# Nanobody substitutions against a MaoC-like domain-containing protein

The target was a MaoC-like domain-containing protein from Pseudomonadota. Its site consisted mainly of two helical stretches, where exposed hydrophobic side chains lay among acidic ones, bordered by a strand and loops.

Target sequence: MTQPLPPIRIGDTLPACEIRITQDMIDVYAAISGDFNPIHVDAQVAAASAFGGTIAHGCIPMEPVFQSIMRWRNSEALPPDTAIRLRYRAPSRPGDVIRSEASVRSERQLEGRRLIEIGFVCLNQRDERVIDGECELTP

Starting binder, a 117-residue nanobody: QLQLVESGGGLVQAGGSMRLSCAASGFIGNSVVGWHRQAPGKQRELVAKIFLSLKAYDDSVKGRFTISRDNTKNTVYLQMNSLKVEDTAVYYCAALTAKRGEKSTYWGQGTQVTVSS

Predicted complex (target, then binder):
Amino acid sequence: MTQPLPPIRIGDTLPACEIRITQDMIDVYAAISGDFNPIHVDAQVAAASAFGGTIAHGCIPMEPVFQSIMRWRNSEALPPDTAIRLRYRAPSRPGDVIRSEASVRSERQLEGRRLIEIGFVCLNQRDERVIDGECELTP
Amino acid sequence: QLQLVESGGGLVQAGGSMRLSCAASGFIGNSVVGWHRQAPGKQRELVAKIFLSLKAYDDSVKGRFTISRDNTKNTVYLQMNSLKVEDTAVYYCAALTAKRGEKSTYWGQGTQVTVSS
Repeated sequence: MTQPLPPIRIGDTLPACEIRITQDMIDVYAAISGDFNPIHVDAQVAAASAFGGTIAHGCIPMEPVFQSIMRWRNSEALPPDTAIRLRYRAPSRPGDVIRSEASVRSERQLEGRRLIEIGFVCLNQRDERVIDGECELTP
Repeated sequence: QLQLVESGGGLVQAGGSMRLSCAASGFIGNSVVGWHRQAPGKQRELVAKIFLSLKAYDDSVKGRFTISRDNTKNTVYLQMNSLKVEDTAVYYCAALTAKRGEKSTYWGQGTQVTVSS
């Protein structure tokens, strides 16, 4: 039996979560997604590029936000109708540590459902913003 | 060499529940881990997979099975609820890893799940 979750209030912060980016996870994601762009998987091509080395696929640095939401809701999955809007600000590289900062921004009613808006940012170990965005979910 | 050991299988009545575990000999947090099953006379089929927080399920098990992981124990679980006779199969854990562009797939030896009517 799970315990009841606390009431949700505007301004509540979600648990911070983080992930270390590794070339291993990038290579695995390429294999499952079919996205083998050399900037992700070919060290020689990537080193010659403007990036100066391989970079992660865009969805990988989002992982801390997903973990934050799941911990916050004490769940093993995002709510099924979760909508996400995000903006990529900088690449993530092997060795980077990406952390989430997320909070409850607002709530509204739609067709009898309570919808919660979460604002989030993903920051690397140099406090640089790599992703920011919003998600909307039914608690 | 990564080794995978499944446990938790056995005999269960239709409508019942069972939890399978896949214990890995090393870190699998950067890997895709999947559960596959093979019923007698049928091809092995993917049941569920997990990569980071992303999960996918075969349509035949959606809403009944849940894949999860505990990285501190290097273990992936398959929670099976509302079991049907059609779920009877040997269940295999598989992990796909990658290192310096070289992919490797590791398989466990399997655990039998038998659902009786």

Numbering is sequential along each chain and follows no antibody scheme. Every structure and effect on binding described here came from computation, not experiment.

## N to Q at position 30

Binder N30, in CDR1, hydrogen-bonded to target T22 and rested against M25. According to the structural model, lengthening it to glutamine left binding essentially unaffected, and the starting design remained the baseline. Q30 kept the M25 contact but lost the hydrogen bond, suggesting that this bond was dispensable or offset by new contacts elsewhere.

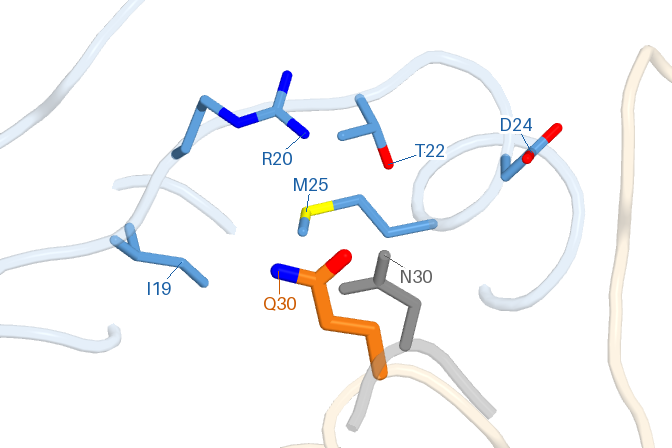
N to Q at position 30, with the old side chain gray, the new one orange, and target I19, R20, T22, D24 and M25 blue. In every panel, a dashed line is a polar contact in that particular model; the text follows the consensus of the predictions, so the two can differ.

## N to M at position 30

The same asparagine, beside target T22 and M25, became methionine. Predicted binding went down sharply, so N30 stayed. The model could not place this variant reliably, leaving no contacts to interpret, though the contrast with glutamine suggested that polarity mattered more than length.

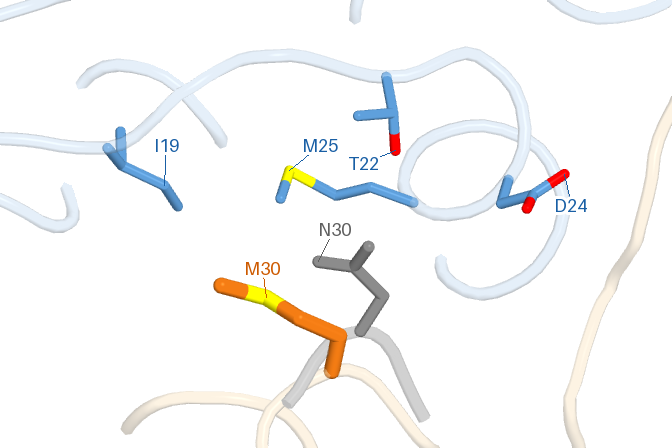
N to M at position 30, with target I19, T22, D24 and M25.

## L to V at position 52

Binder L52, in CDR2, lay against target I19 and E63. The valine variant's affinity was estimated to be far lower than the baseline's, and it was dropped. No dependable bound arrangement emerged; the shorter side chain may have failed to span the surface that leucine covered.

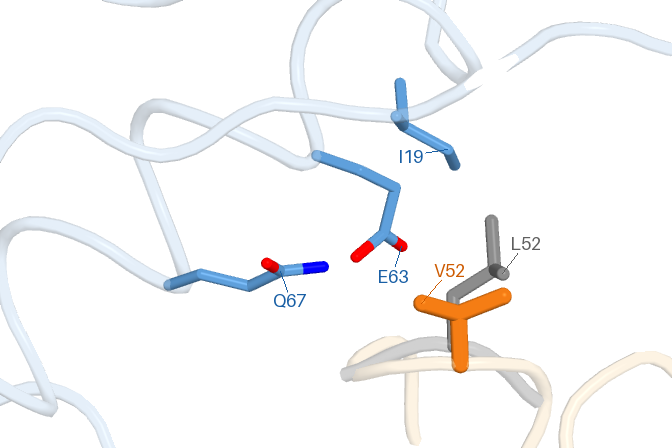
L to V at position 52, with target I19, E63 and Q67.

## L to N at position 52

Asparagine, similar in size but polar, next replaced the leucine touching target I19 and E63. The predicted effect was much weaker binding, and L52 was retained. The complex was again uncertain. Together with valine, this suggested a need for both leucine's shape and its hydrophobicity.

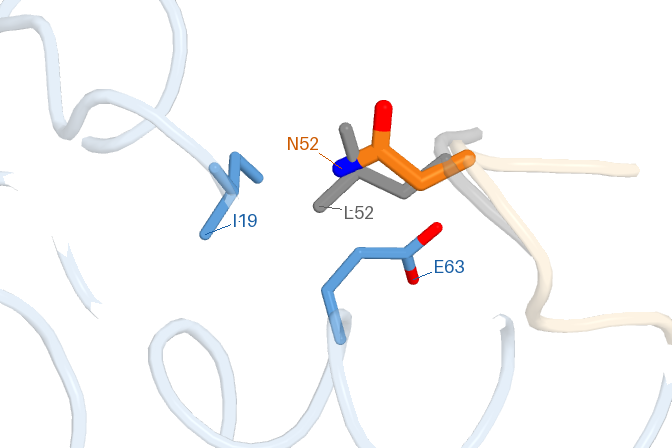
L to N at position 52, with target I19 and E63.

## K to L at position 103

Binder K103, in CDR3, only grazed target A31. With leucine there, the binder was expected to bind more strongly, and this variant became the baseline. L103 settled against target V28, while binder A98 shifted from target D27 and V28 to D24. Leucine probably suited this nonpolar helix face better than a charged side chain did.

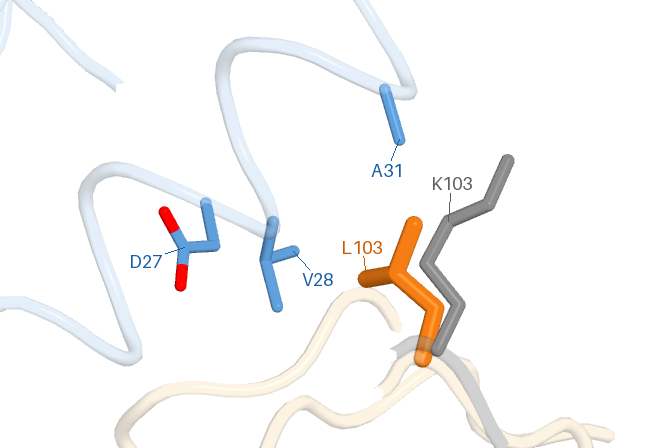
K to L at position 103, with target D27, V28 and A31.

## V to I at position 32

Binder V32, in CDR1, contacted target V28 and I32. With isoleucine, computed affinity appeared far lower than the baseline's, so valine stayed. The new side chain reached the same two residues, but binder L103 lost target V28. The added methyl group may have disturbed neighbouring packing, although the contacts hardly explained so large a drop.

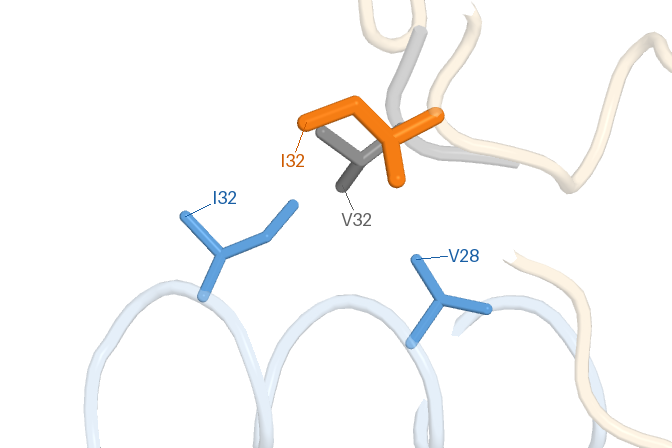
V to I at binder position 32, with target V28 and I32.

## S to D at position 31

Binder S31, in CDR1, made only glancing contact with target V28. In the model, aspartate left binding about unchanged, and it was not carried forward. D31 remained peripheral, which probably explained the tolerance. Elsewhere, binder S68 gained a hydrogen bond to target E76, while binder N30 lost its bond to target T22.

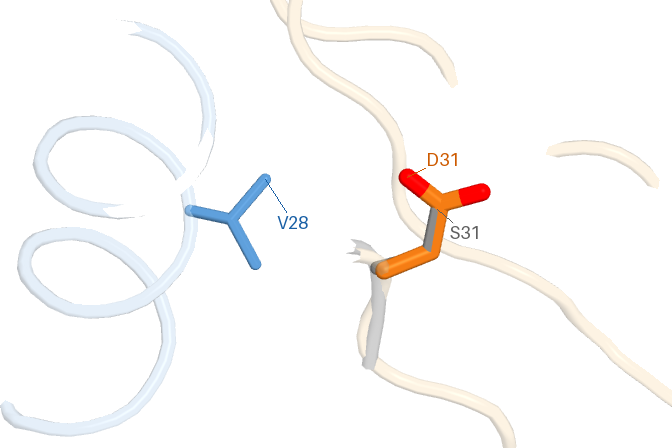
S to D at position 31, with target V28.

## L to W at position 52 and R to K at position 100

This variant replaced both binder L52, against target I19 and E63, and CDR3 residue R100, which brushed target D24. Predicted binding fell steeply, and neither substitution was kept. There was no trustworthy pose to inspect. Crowding by tryptophan would fit the earlier sensitivity of position 52, but the two effects were not separated.

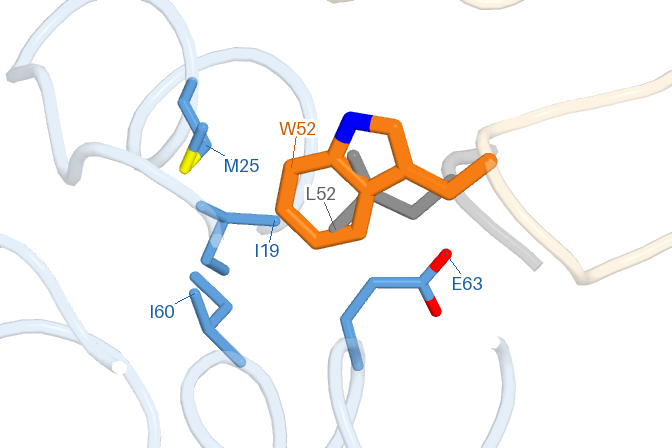
L to W at position 52, with target I19, M25, I60 and E63.

## N to D at position 30 and K to T at position 55

Binder N30 contacted target T22 and M25, while K55, in CDR2, hydrogen-bonded to the backbone of target E76. The double variant's affinity was estimated to be higher, and both substitutions joined L103 in the baseline.

D30 preserved the T22 hydrogen bond and lay against both T22 and M25, despite the nearby negative charge of target D24. T55 had no persistent partner, but binder framework residue R19 formed a salt bridge with target E76. Either the closer fit at T22 or the new charge pair could have helped, so neither substitution could be credited alone.

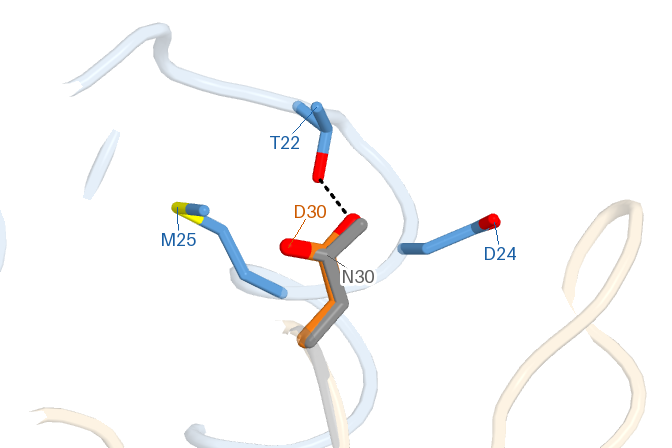
N to D at position 30, with target T22, D24 and M25.

## L to R at position 103

In this baseline, binder L103 rested on target A31. The modelled effect of arginine was weaker binding, so leucine stayed. R103 only skimmed target A31 and F36, and packing was lost between binder D30 and target T22 and between binder A98 and target D24. Like lysine, arginine seemed poorly matched to this nonpolar patch.

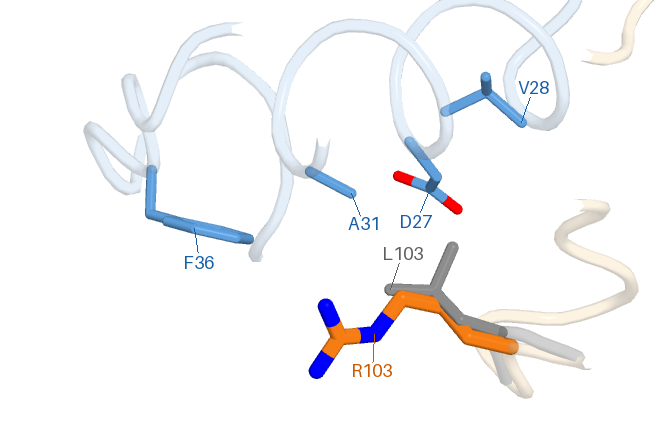
L to R at position 103, with target D27, V28, A31 and F36.

## V to W at position 32 and L to K at position 52

Binder V32 touched target V28 and I32, and binder L52 touched target I19 and E63. With both replaced, the binder was predicted to bind much less strongly, and the baseline stood. W32 retained only target I32, while K52 kept E63 but exchanged I19 for M25. Lysine formed no salt bridge with E63. Tryptophan's bulk, the loss of leucine's hydrophobic contact, or both may have been responsible.

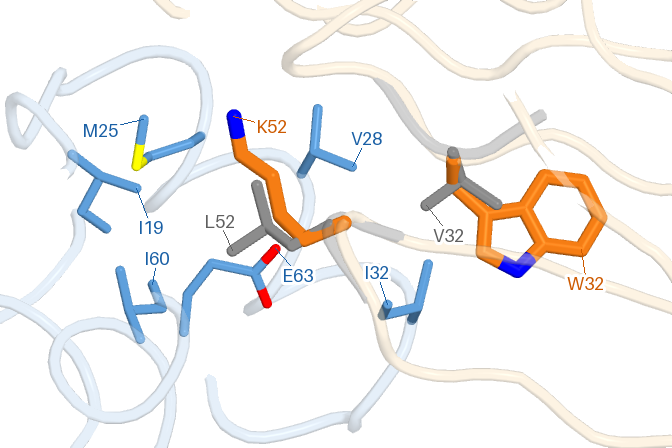
V to W at position 32 and L to K at position 52, with target I19, M25, V28, I32, I60 and E63.

## L to W at position 96 and T to F at position 97

In CDR3, binder L96 lightly touched target V28, A31 and I32, and binder T97 just reached V28. Computed affinity appeared far lower with the two aromatics, which were discarded. Both merely grazed V28. CDR2 gained contacts with target C59 and I60, but binder D30, A98 and L103 lost packing against target T22, D24 and A31, respectively. The added bulk may have tilted the binder away from that side of the site.

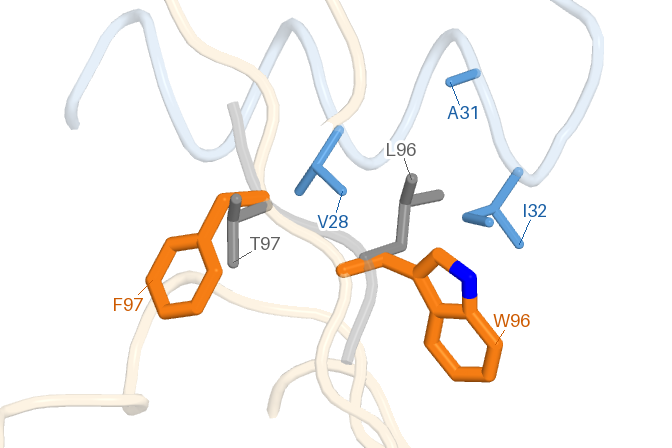
L to W at position 96 and T to F at position 97, with target V28, A31 and I32.

## G to H at position 101

Binder G101, in CDR3, scarcely reached target D27. According to the model, histidine left binding much the same, so glycine stayed. H101 lay against target Q23 and D27 and hydrogen-bonded to D27. The cost of removing water from these polar groups may have cancelled the benefit.

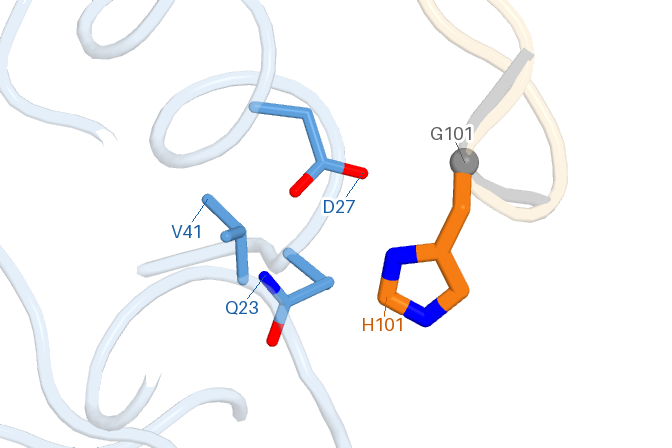
G to H at position 101, with target Q23, D27 and V41.

## V to E at position 32

Glutamate replaced binder V32, which sat against target V28 and I32. Predicted binding went up greatly, and this variant became the baseline. E32 kept only the contact with target I32 and showed no salt bridge or hydrogen bond to the target, so the contacts did not explain the gain. Possibly its flexible, unbranched stem fitted where valine, isoleucine and tryptophan fitted less well.

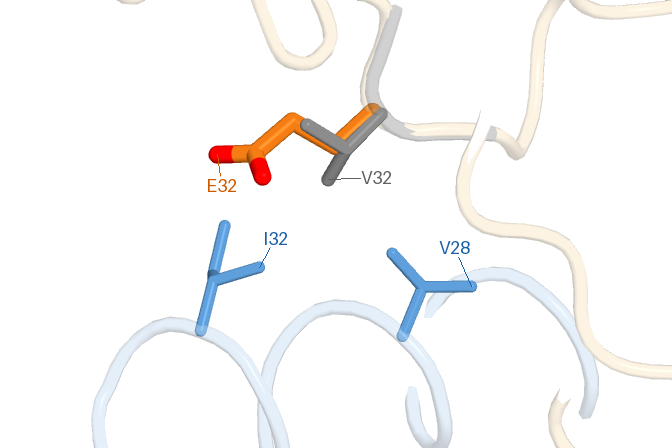
V to E at binder position 32, with target V28 and I32.

## D to V at position 30

Binder D30 now hydrogen-bonded to target T22 and lay against T22, D24 and M25. The valine variant's affinity was estimated to be lower than the baseline's, and aspartate was kept. V30 touched only M25. Relieving the repulsion from D24 apparently did not compensate for losing a polar side chain, consistent with the methionine result.

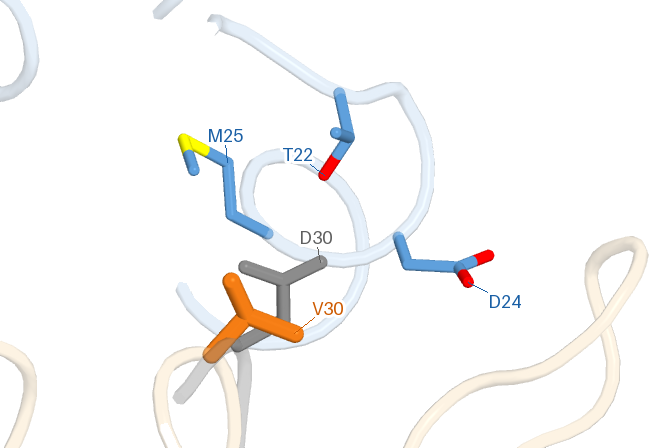
D to V at position 30, with target T22, D24 and M25.

## The final design and what the target favored

The best design carried N to D at position 30, V to E at position 32, K to T at position 55 and K to L at position 103. Its predicted binding was far better than the starting design's, and its interface was modelled with confidence.

Final sequence: QLQLVESGGGLVQAGGSMRLSCAASGFIGDSEVGWHRQAPGKQRELVAKIFLSLTAYDDSVKGRFTISRDNTKNTVYLQMNSLKVEDTAVYYCAALTAKRGELSTYWGQGTQVTVSS

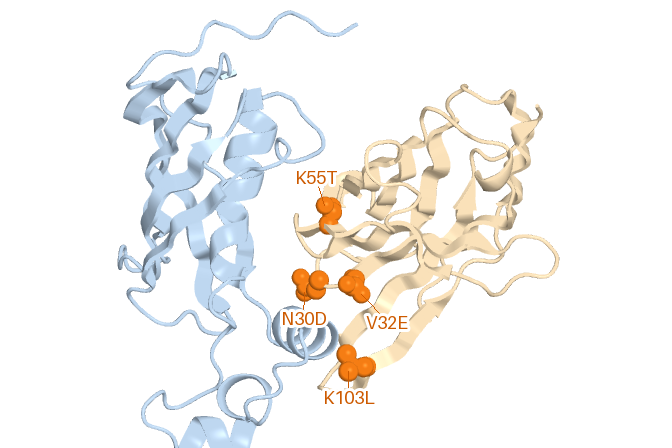
The final complex, with the target pale blue, the binder pale orange and the side chains that differ from the start as orange spheres.

The predictions favored a largely hydrophobic CDR2 at the interface. Binder F51 covered target M25, V28, Y29 and I32, binder L52 met target I19 and E63, and binder L54 met target F66, while binder S53 hydrogen-bonded to target E63. Of these, only L52 was varied, and every variant replacing it fared far worse. Framework residues R19 and S68 engaged target E76.

Around this core, the predictions favored a polar residue at binder position 30, glutamate at 32, and leucine at 103 against target V28 and A31. Positions 31 and 101 each tolerated the substitution tried, without benefit. The predictions argued against hydrophobic residues at 30, isoleucine at 32, positive charge at 103, and paired aromatics at 96 and 97.